# Tuning a minibinder against a Bacteroidales DUF5675 protein

The starting design is a 71-residue minibinder that rests two helices and a loop against a DUF5675 domain-containing protein from Bacteroidales. All structures and binding effects here are computed, not measured, and may be mistaken.

Target sequence: MKTLTLTRIAKRADYTIGRLEDENGVKICDTLEPTWRDFKGGELKVPRKSAVPEGTYPVVVTKSKKFGKYLPLLVGVPGFEGIRIHSGNTANDTEGCILVGQNLIKGKVLLSRLTLEKLMRLIENEKRIFLTIK

Starting binder: MRDYTESERAFLEELVDAARAILERAGIDRPTGAEFVDALEEALRYIREHFETDLLGVGEEYIRYMRREYQ

Structure prediction before any mutation:
């Protein structure tokens, strides 16, 4: 079993920066998502512009028709469908999916393809994967 | 400069993006060719430090080509 933790560390008007860590607290990479919403506090989802709710989600590696390759898929995300972890650089590259990379510039993650390859090597042979988002 | 594979081109595009980020953080808006090549080298060192990739040699080859072009 592999457990990953995404900690959201910067919540801005149009993007959310996070840190992805393994079960030992070792940083794997930075992340970028759309705007964080306080769903528990009653904030409503803005379609295609909202980060997924906090929680612990099973993750399965399946082939994405959109990207033509195997990518992590979050299972059972309330109010969202098709939430994957994939490559991209800015909030304009996601409608709710989690982008991975290096947060070298404000509002962006760079080296995203290299970062995704690194993440996939860590998880692609794991039988059970869980992601905690907090 | 040789023809790059799709993977090599994608890697080089990301190397260049990282170099531009280095220049931006240094406040260099209009870099000289030498400054750009130096940023490419710093970006490649960052990649070497944080990733295991067989494309580091492609980065080194590209940097050598670019340094010749800007001298």
């Amino acid at each position: 079993m592999k457990t990953l933790t995404l900690t959201r560390i910067a919540k801005r008007a149009d993007y959310t920066i996070g840190r992805l860590e393994d079960e030992n607290g070792v940083k794997i990479c930075d992340t970028l998502e759309p705007t964080w919403r306080d769903f528990k506090g009653g904030e409503l989802k803005v379609p295609r512009k909202s980060a997924v709710p906090e929680g612990t989600y099973p993750v399965v590696v399946t082939k994405s028709k959109k990207f033509g390759k195997y990518l992590p898929l979050l299972v059972g995300v309330p109010g969202f469908e098709g939430i994957r972890i994939h490559s991209g650089n800015t909030a304009n590259d996601t409608e709710g999916c989690i982008l991975v990379g290096q947060n070298l510039i404000k509002g962006k993650v760079l080296l995203s393809r290299l970062t995704l390859e690194k993440l996939m090597r860590l998880i692609e042979n794991e039988k059970r994967i869980f992601l905690t988002i907090k | 400069m040789r023809d790059y594979t799709e993977s090599e081109r994608a890697f080089l595009e990301e190397l260049v993006d990282a170099a531009r980020a280095i220049l931006e953080r240094a406040g260099i808006d209009r870099p000289t060719g030498a400054e750009f090549v130096d940023a490419l080298e710093e970006a490649l060192r960052y990649i070497r430090e944080h990733f295991e990739t067989d494309l580091l040699g492609v980065g080194e080859e590209y940097i050598r080509y670019m340094r010749r072009e800007y001298q």

On the binder's first helix, F11 touches target L114, E14 hydrogen-bonds to the target backbone, A18 meets target L111, and E24 and R25 lie against target I105. Y46 and I47, on the second helix, also gather around L111. In the following loop, F51 sits against a target helix and E52 reaches target R121.

This design is the first baseline, the best so far, from which a variant is made and against which it is judged. Mutations are always in the binder.

## E14N

E14 lies against target L111 and R113 and hydrogen-bonds to the backbone of S112, R113 and L114. With asparagine in its place, predicted binding is much weaker.

No reliable bound arrangement emerges. Those target residues begin a helix, where exposed backbone NH groups typically welcome a carboxylate, and the shorter, neutral asparagine probably cannot provide that cap.

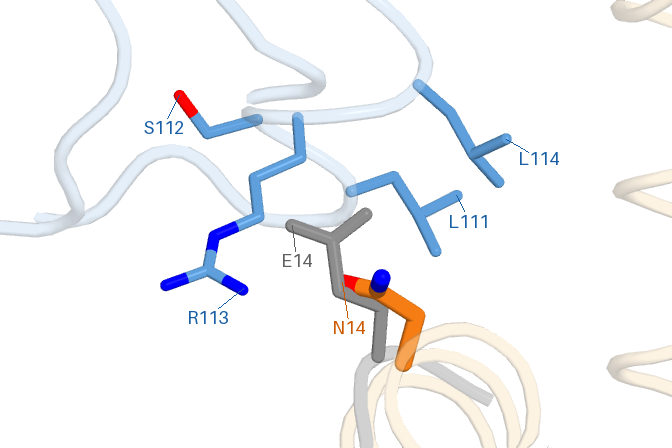
E14N beside target L111, S112, R113 and L114, with the old side chain in gray, the new one in orange and target residues in blue. Each close-up shows one of several predicted models, with close polar atoms joined by dashes; some don't hold up in repeat predictions, and the text doesn't count them.

## A10W+R25S+I47L

A10 grazes target R113, R25 leans on target I105, and I47 contacts target L111 and L114. The combined predicted effect is strongly negative.

The binder cannot be placed with confidence. A bulky tryptophan or lost packing at the other positions could be responsible, but the effects cannot be separated.

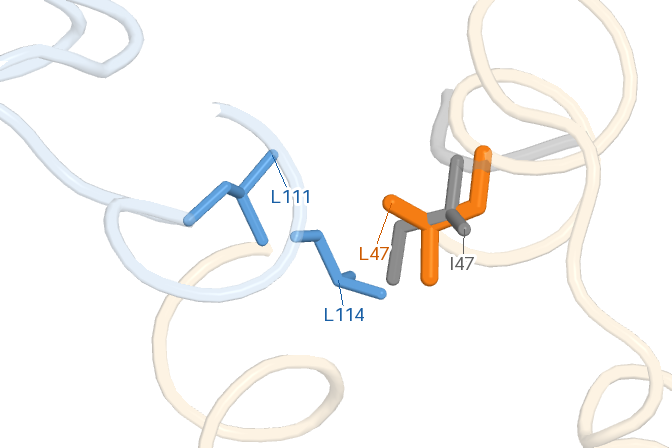
I47L with target L111 and L114.

## A18L

A18, on the first helix, offers only a methyl group to target L111. The leucine variant is predicted to bind better and becomes the baseline.

L18 touches the same residue, and its larger hydrophobic side chain plausibly fills the space more fully. The gain comes despite losses elsewhere: E24's packing with target I105, Y46's packing with target Q102, and H50's backbone hydrogen bond to target K118.

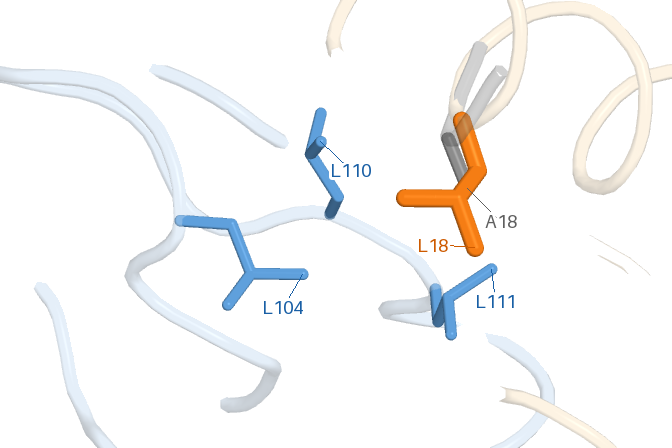
A18L among target L104, L110 and L111.

## R25L

In this baseline, R25 hydrogen-bonds to the backbone of target L104 and rests on I105. Swapping it for leucine is predicted to be advantageous, so R25L is carried forward with A18L.

L25 gives up the hydrogen bond but keeps the I105 contact. A compact nonpolar side chain may cover that isoleucine at less cost than a flexible, charged one.

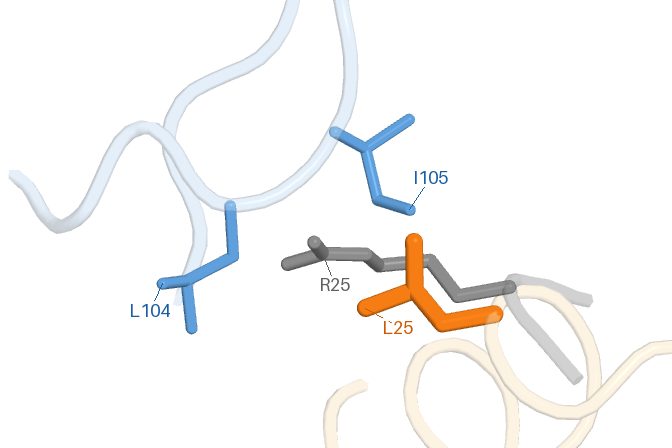
R25L next to target L104 and I105.

## E24D+I47L+F51Y

E24 brushes target I105, I47 meets target L111 and L114, and F51 nestles among target Q102, L111, L114, T115 and K118. This variant is predicted to bind far worse.

D24 and L47 keep their predecessors' partners, and Y51 adds hydrogen bonds to target Q102 and T115. However, L25 loses target I105 and Y46 loses target L104. The new polar bonds may not repay the disturbed hydrophobic packing, though no single mutation can be blamed.

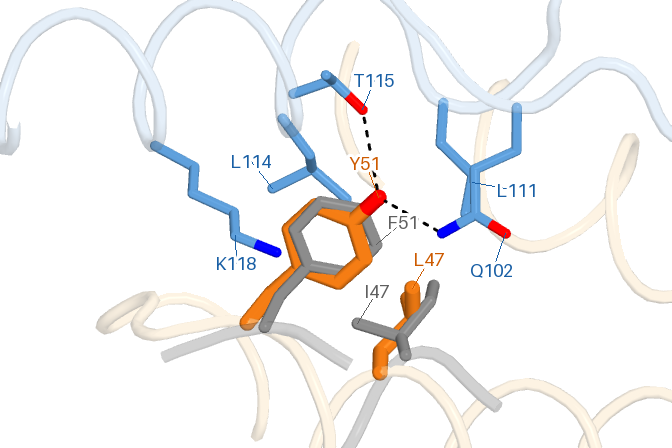
F51Y+I47L with target Q102, L111, L114, T115 and K118.

## E52D

Loop residue E52 uses its backbone to hydrogen-bond with target R121. Shortening it to aspartate is predicted to be tolerated, with no real change, and the baseline stays.

D52 has no lasting contact with the target, which suggests that the R121 bond contributes little.

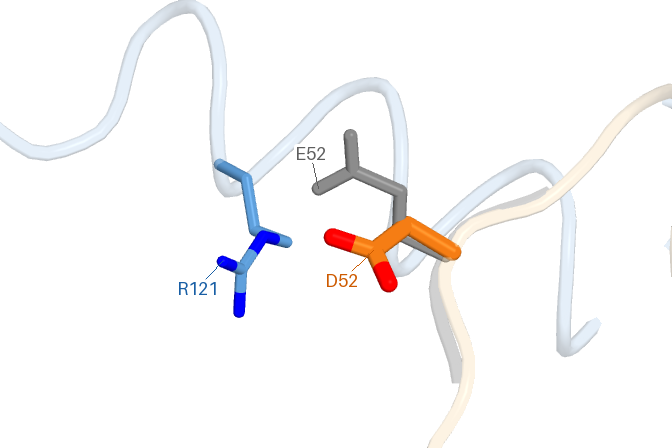
E52D near target R121.

## A10L+F11Y+E14R

Along the first helix, A10 touches target R113, F11 touches target L114, and E14 caps the target helix. Changing them together is predicted to be highly damaging.

The variant has no dependable docking position. Arginine puts a positive charge at a helix end that favors a negative one, close to target R113. That is a likely cause, although the other mutations may contribute.

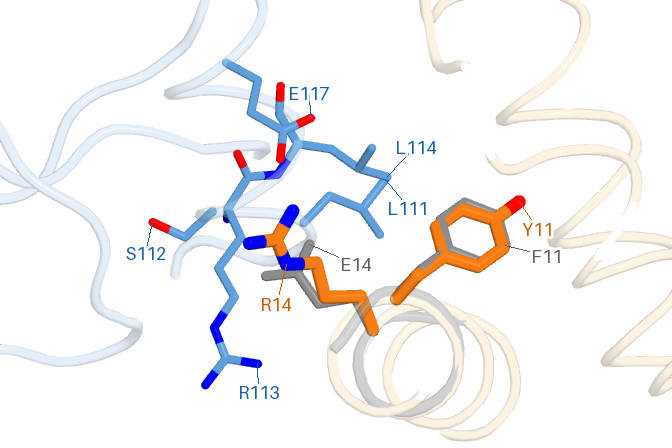
E14R+F11Y overlaid on the baseline pose, with target L111, S112, R113, L114 and E117.

## F11P+L18R+E24D

F11 and L18 make hydrophobic contacts with target L114 and L111, respectively, while E24 skims target I105. Predicted binding is far weaker with these replacements.

No trustworthy complex is available to inspect. In general, proline disrupts helices and arginine is costly to bury against leucine, so either could be at fault.

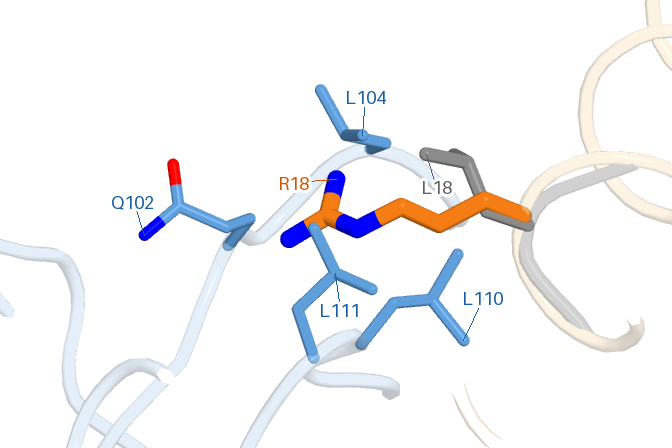
L18R superimposed on the baseline pose, beside target Q102, L104, L110 and L111.

## L15F+E24Y+E52D

L15 has no consistent target contact, E24 only just reaches target I105, and E52 makes its backbone bond to target R121. The predicted effect is positive, and all three mutations join the baseline.

Y24 now lies against target I105, F15 grazes target L111, and D52 brushes R121. E14 also gains contact with target S112. Since E52D alone is neutral, the aromatic rings probably supply the benefit by covering more hydrophobic surface, but their shares are unknown.

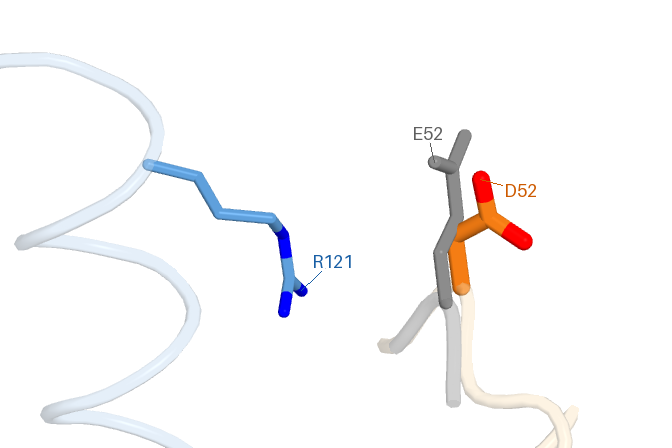
The E52D mutation and target R121.

## E13K+L18F+F51W

E13 forms a salt bridge with target R113, L18 meets target L111, and F51 sits between the target's loop and helix residues. The variant is predicted to bind much worse.

K13 loses the salt bridge. F18 reaches target L104 as well as L111, and W51 adds a hydrogen bond to the backbone of target L114, but Y46 no longer nestles against target Q102 and L104. Charge reversal, crowding by the larger rings, or both could explain the drop.

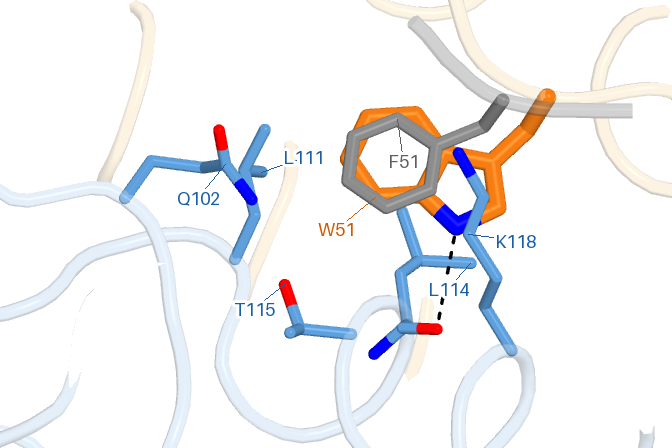
F51W among target Q102, L111, L114, T115 and K118.

## A10R+F15V+L25M

A10 and F15 lightly touch target R113 and L111, respectively, and L25 rests on target I105. Together, these mutations have a strongly negative predicted effect.

M25 keeps the I105 contact, but V15 falls out of touch and R10 presses its positive charge close to target R113. E14 also loses packing with target S112, as does Y46 with target Q102. Repulsion and a looser fit are both plausible causes.

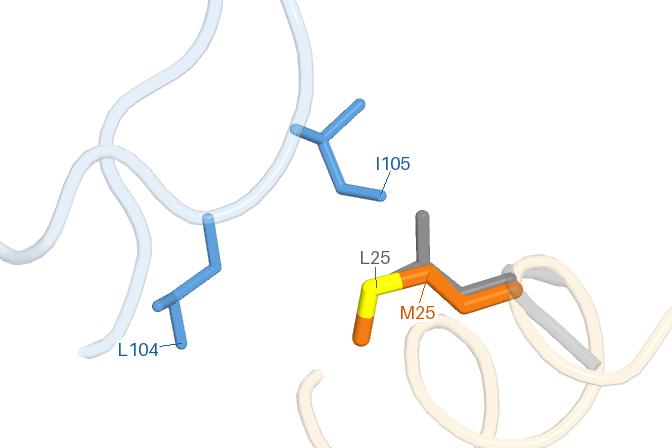
L25M beside target L104 and I105.

## T5S+L25R+D52S

T5 sits in a loop without a steady target partner, L25 contacts target I105, and D52 skims target R121. Predicted binding is essentially unchanged, so the baseline is kept.

S5 stays out of contact, R25 still leans on I105, and S52 makes a backbone hydrogen bond to R121, while E14 loses packing with target S112. The contacts do not explain why undoing R25L costs nothing here. Leucine's advantage may depend on its surroundings.

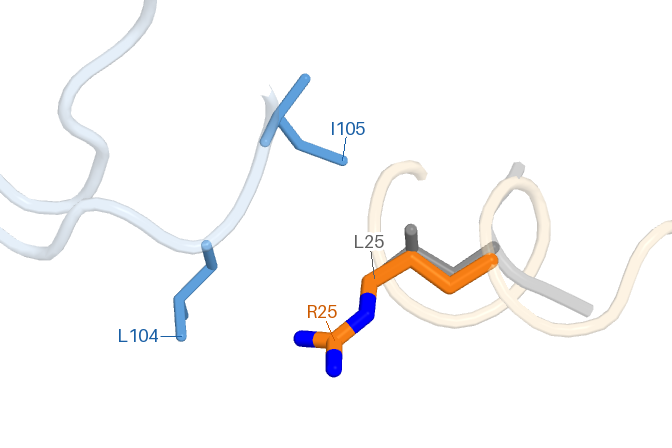
L25R with target L104 and I105.

## E14Q+L18I+Y46L

E14 caps the target helix and L18 touches target L111. Y46 hydrogen-bonds to target Q102 and lies against Q102, L104 and L111. This combination is predicted to be severely damaging.

No convincing placement is found. Glutamine lacks the charge, isoleucine branches differently, and leucine has neither tyrosine's ring nor its hydroxyl. Any of these could matter.

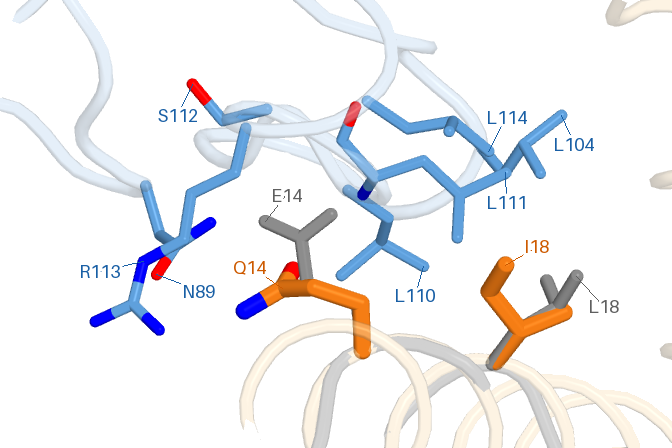
E14Q+L18I laid over the baseline pose, with target residues including L104, L111, S112, R113 and L114.

## T53F

T53, in the loop after the second helix, makes only glancing contact with target L114. With phenylalanine here, the design is predicted to bind far worse.

F53 does settle against L114, while E14 loses packing with target S112. That loss also occurs in a neutral variant, so the contacts leave this result unexplained.

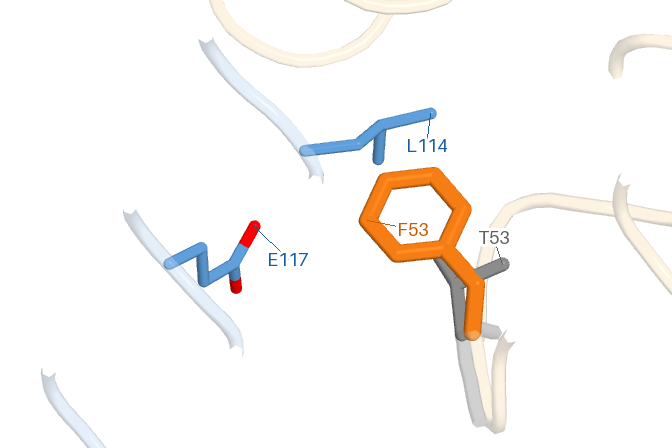
T53F near target L114 and E117.

## L18K

L18 presses against target L111, leucine to leucine. Lysine at this position makes predicted binding much weaker.

The binder no longer has a well-defined position on the target. Alongside the gain from A18L, this suggests a site that rewards nonpolar packing and penalizes a buried charge.

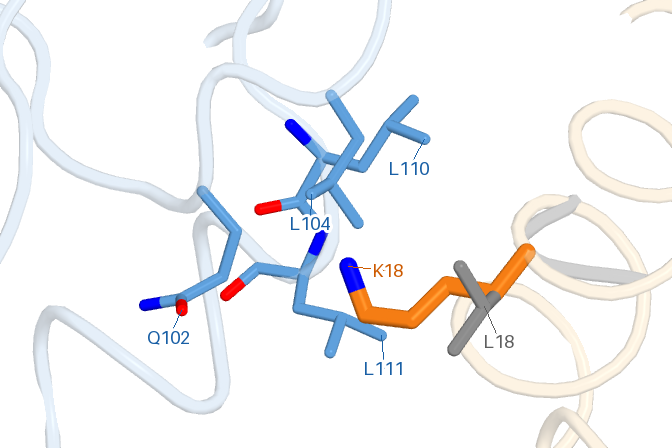
L18K overlaid on the baseline pose, among target Q102, L104, L110 and L111.

## E14V

E14 contacts target L111, S112 and R113 and hydrogen-bonds to the backbone from S112 to L114. The predicted effect of valine is sharply negative.

Again, no reliable complex emerges. Valine's side chain cannot accept hydrogen bonds, and as with asparagine, the likely problem is losing a carboxylate that reaches the helix end.

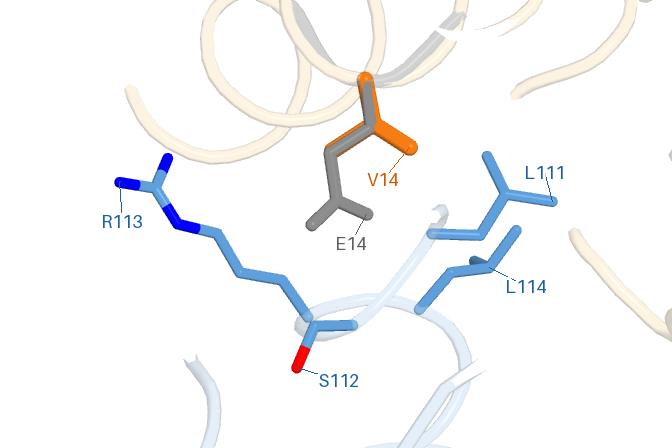
E14V superimposed on the baseline pose, with target L111, S112, R113 and L114.

## D52E

D52 is in faint contact with target R121. Restoring the original glutamate is predicted to be neutral, and the baseline keeps aspartate.

E52 regains the backbone hydrogen bond to R121, another sign that this bond matters little.

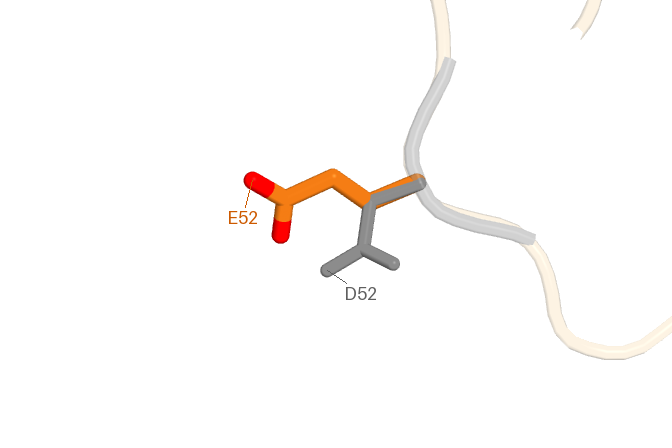
D52E, with no target residue near enough to be drawn.

## The final design: L15F+A18L+E24Y+R25L+E52D

The best design overall has a confidently modelled interface and is predicted to bind far better than the start.

Final binder: MRDYTESERAFLEEFVDLARAILYLAGIDRPTGAEFVDALEEALRYIREHFDTDLLGVGEEYIRYMRREYQ

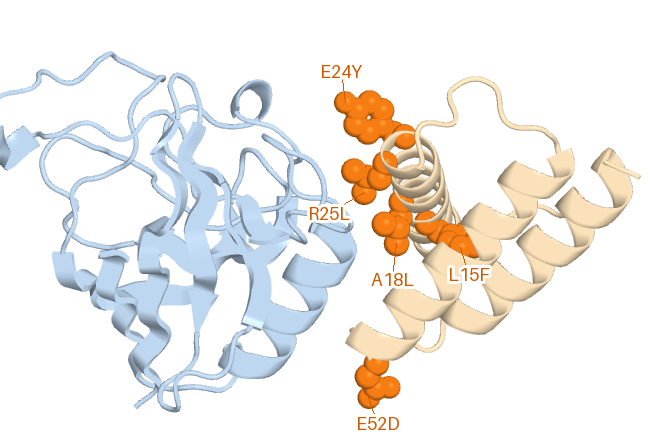
The final complex, with the target in pale blue, the binder in pale orange and side chains that differ from the start as orange spheres.

## What this target wants from a binder

The predictions favor glutamate at binder position 14, capping the target helix at S112 to L114. Nearby, binder E13 pairs with target R113. Every variant that adds a positive charge at binder position 10, 13 or 14 fares much worse, though each carries other mutations too.

They also favor well-fitted hydrophobic cover for the target's loop: leucine at binder position 18 against target L111, and Y24 and L25 against target I105. The support for L18 is clearest, since Y24 arrives together with F15, and position 25 accepts arginine in one combination. Binder Y46, I47 and F51 complete the interface around target Q102 and L111 and seem best retained, although none is tested alone. Position 52 is permissive.

The changes to avoid, by these predictions, are replacing binder E14, placing a positive charge at position 18 and putting a bulky ring at position 53. An extra hydrogen bond or a larger side chain does not by itself strengthen predicted binding, particularly when the surrounding packing is lost.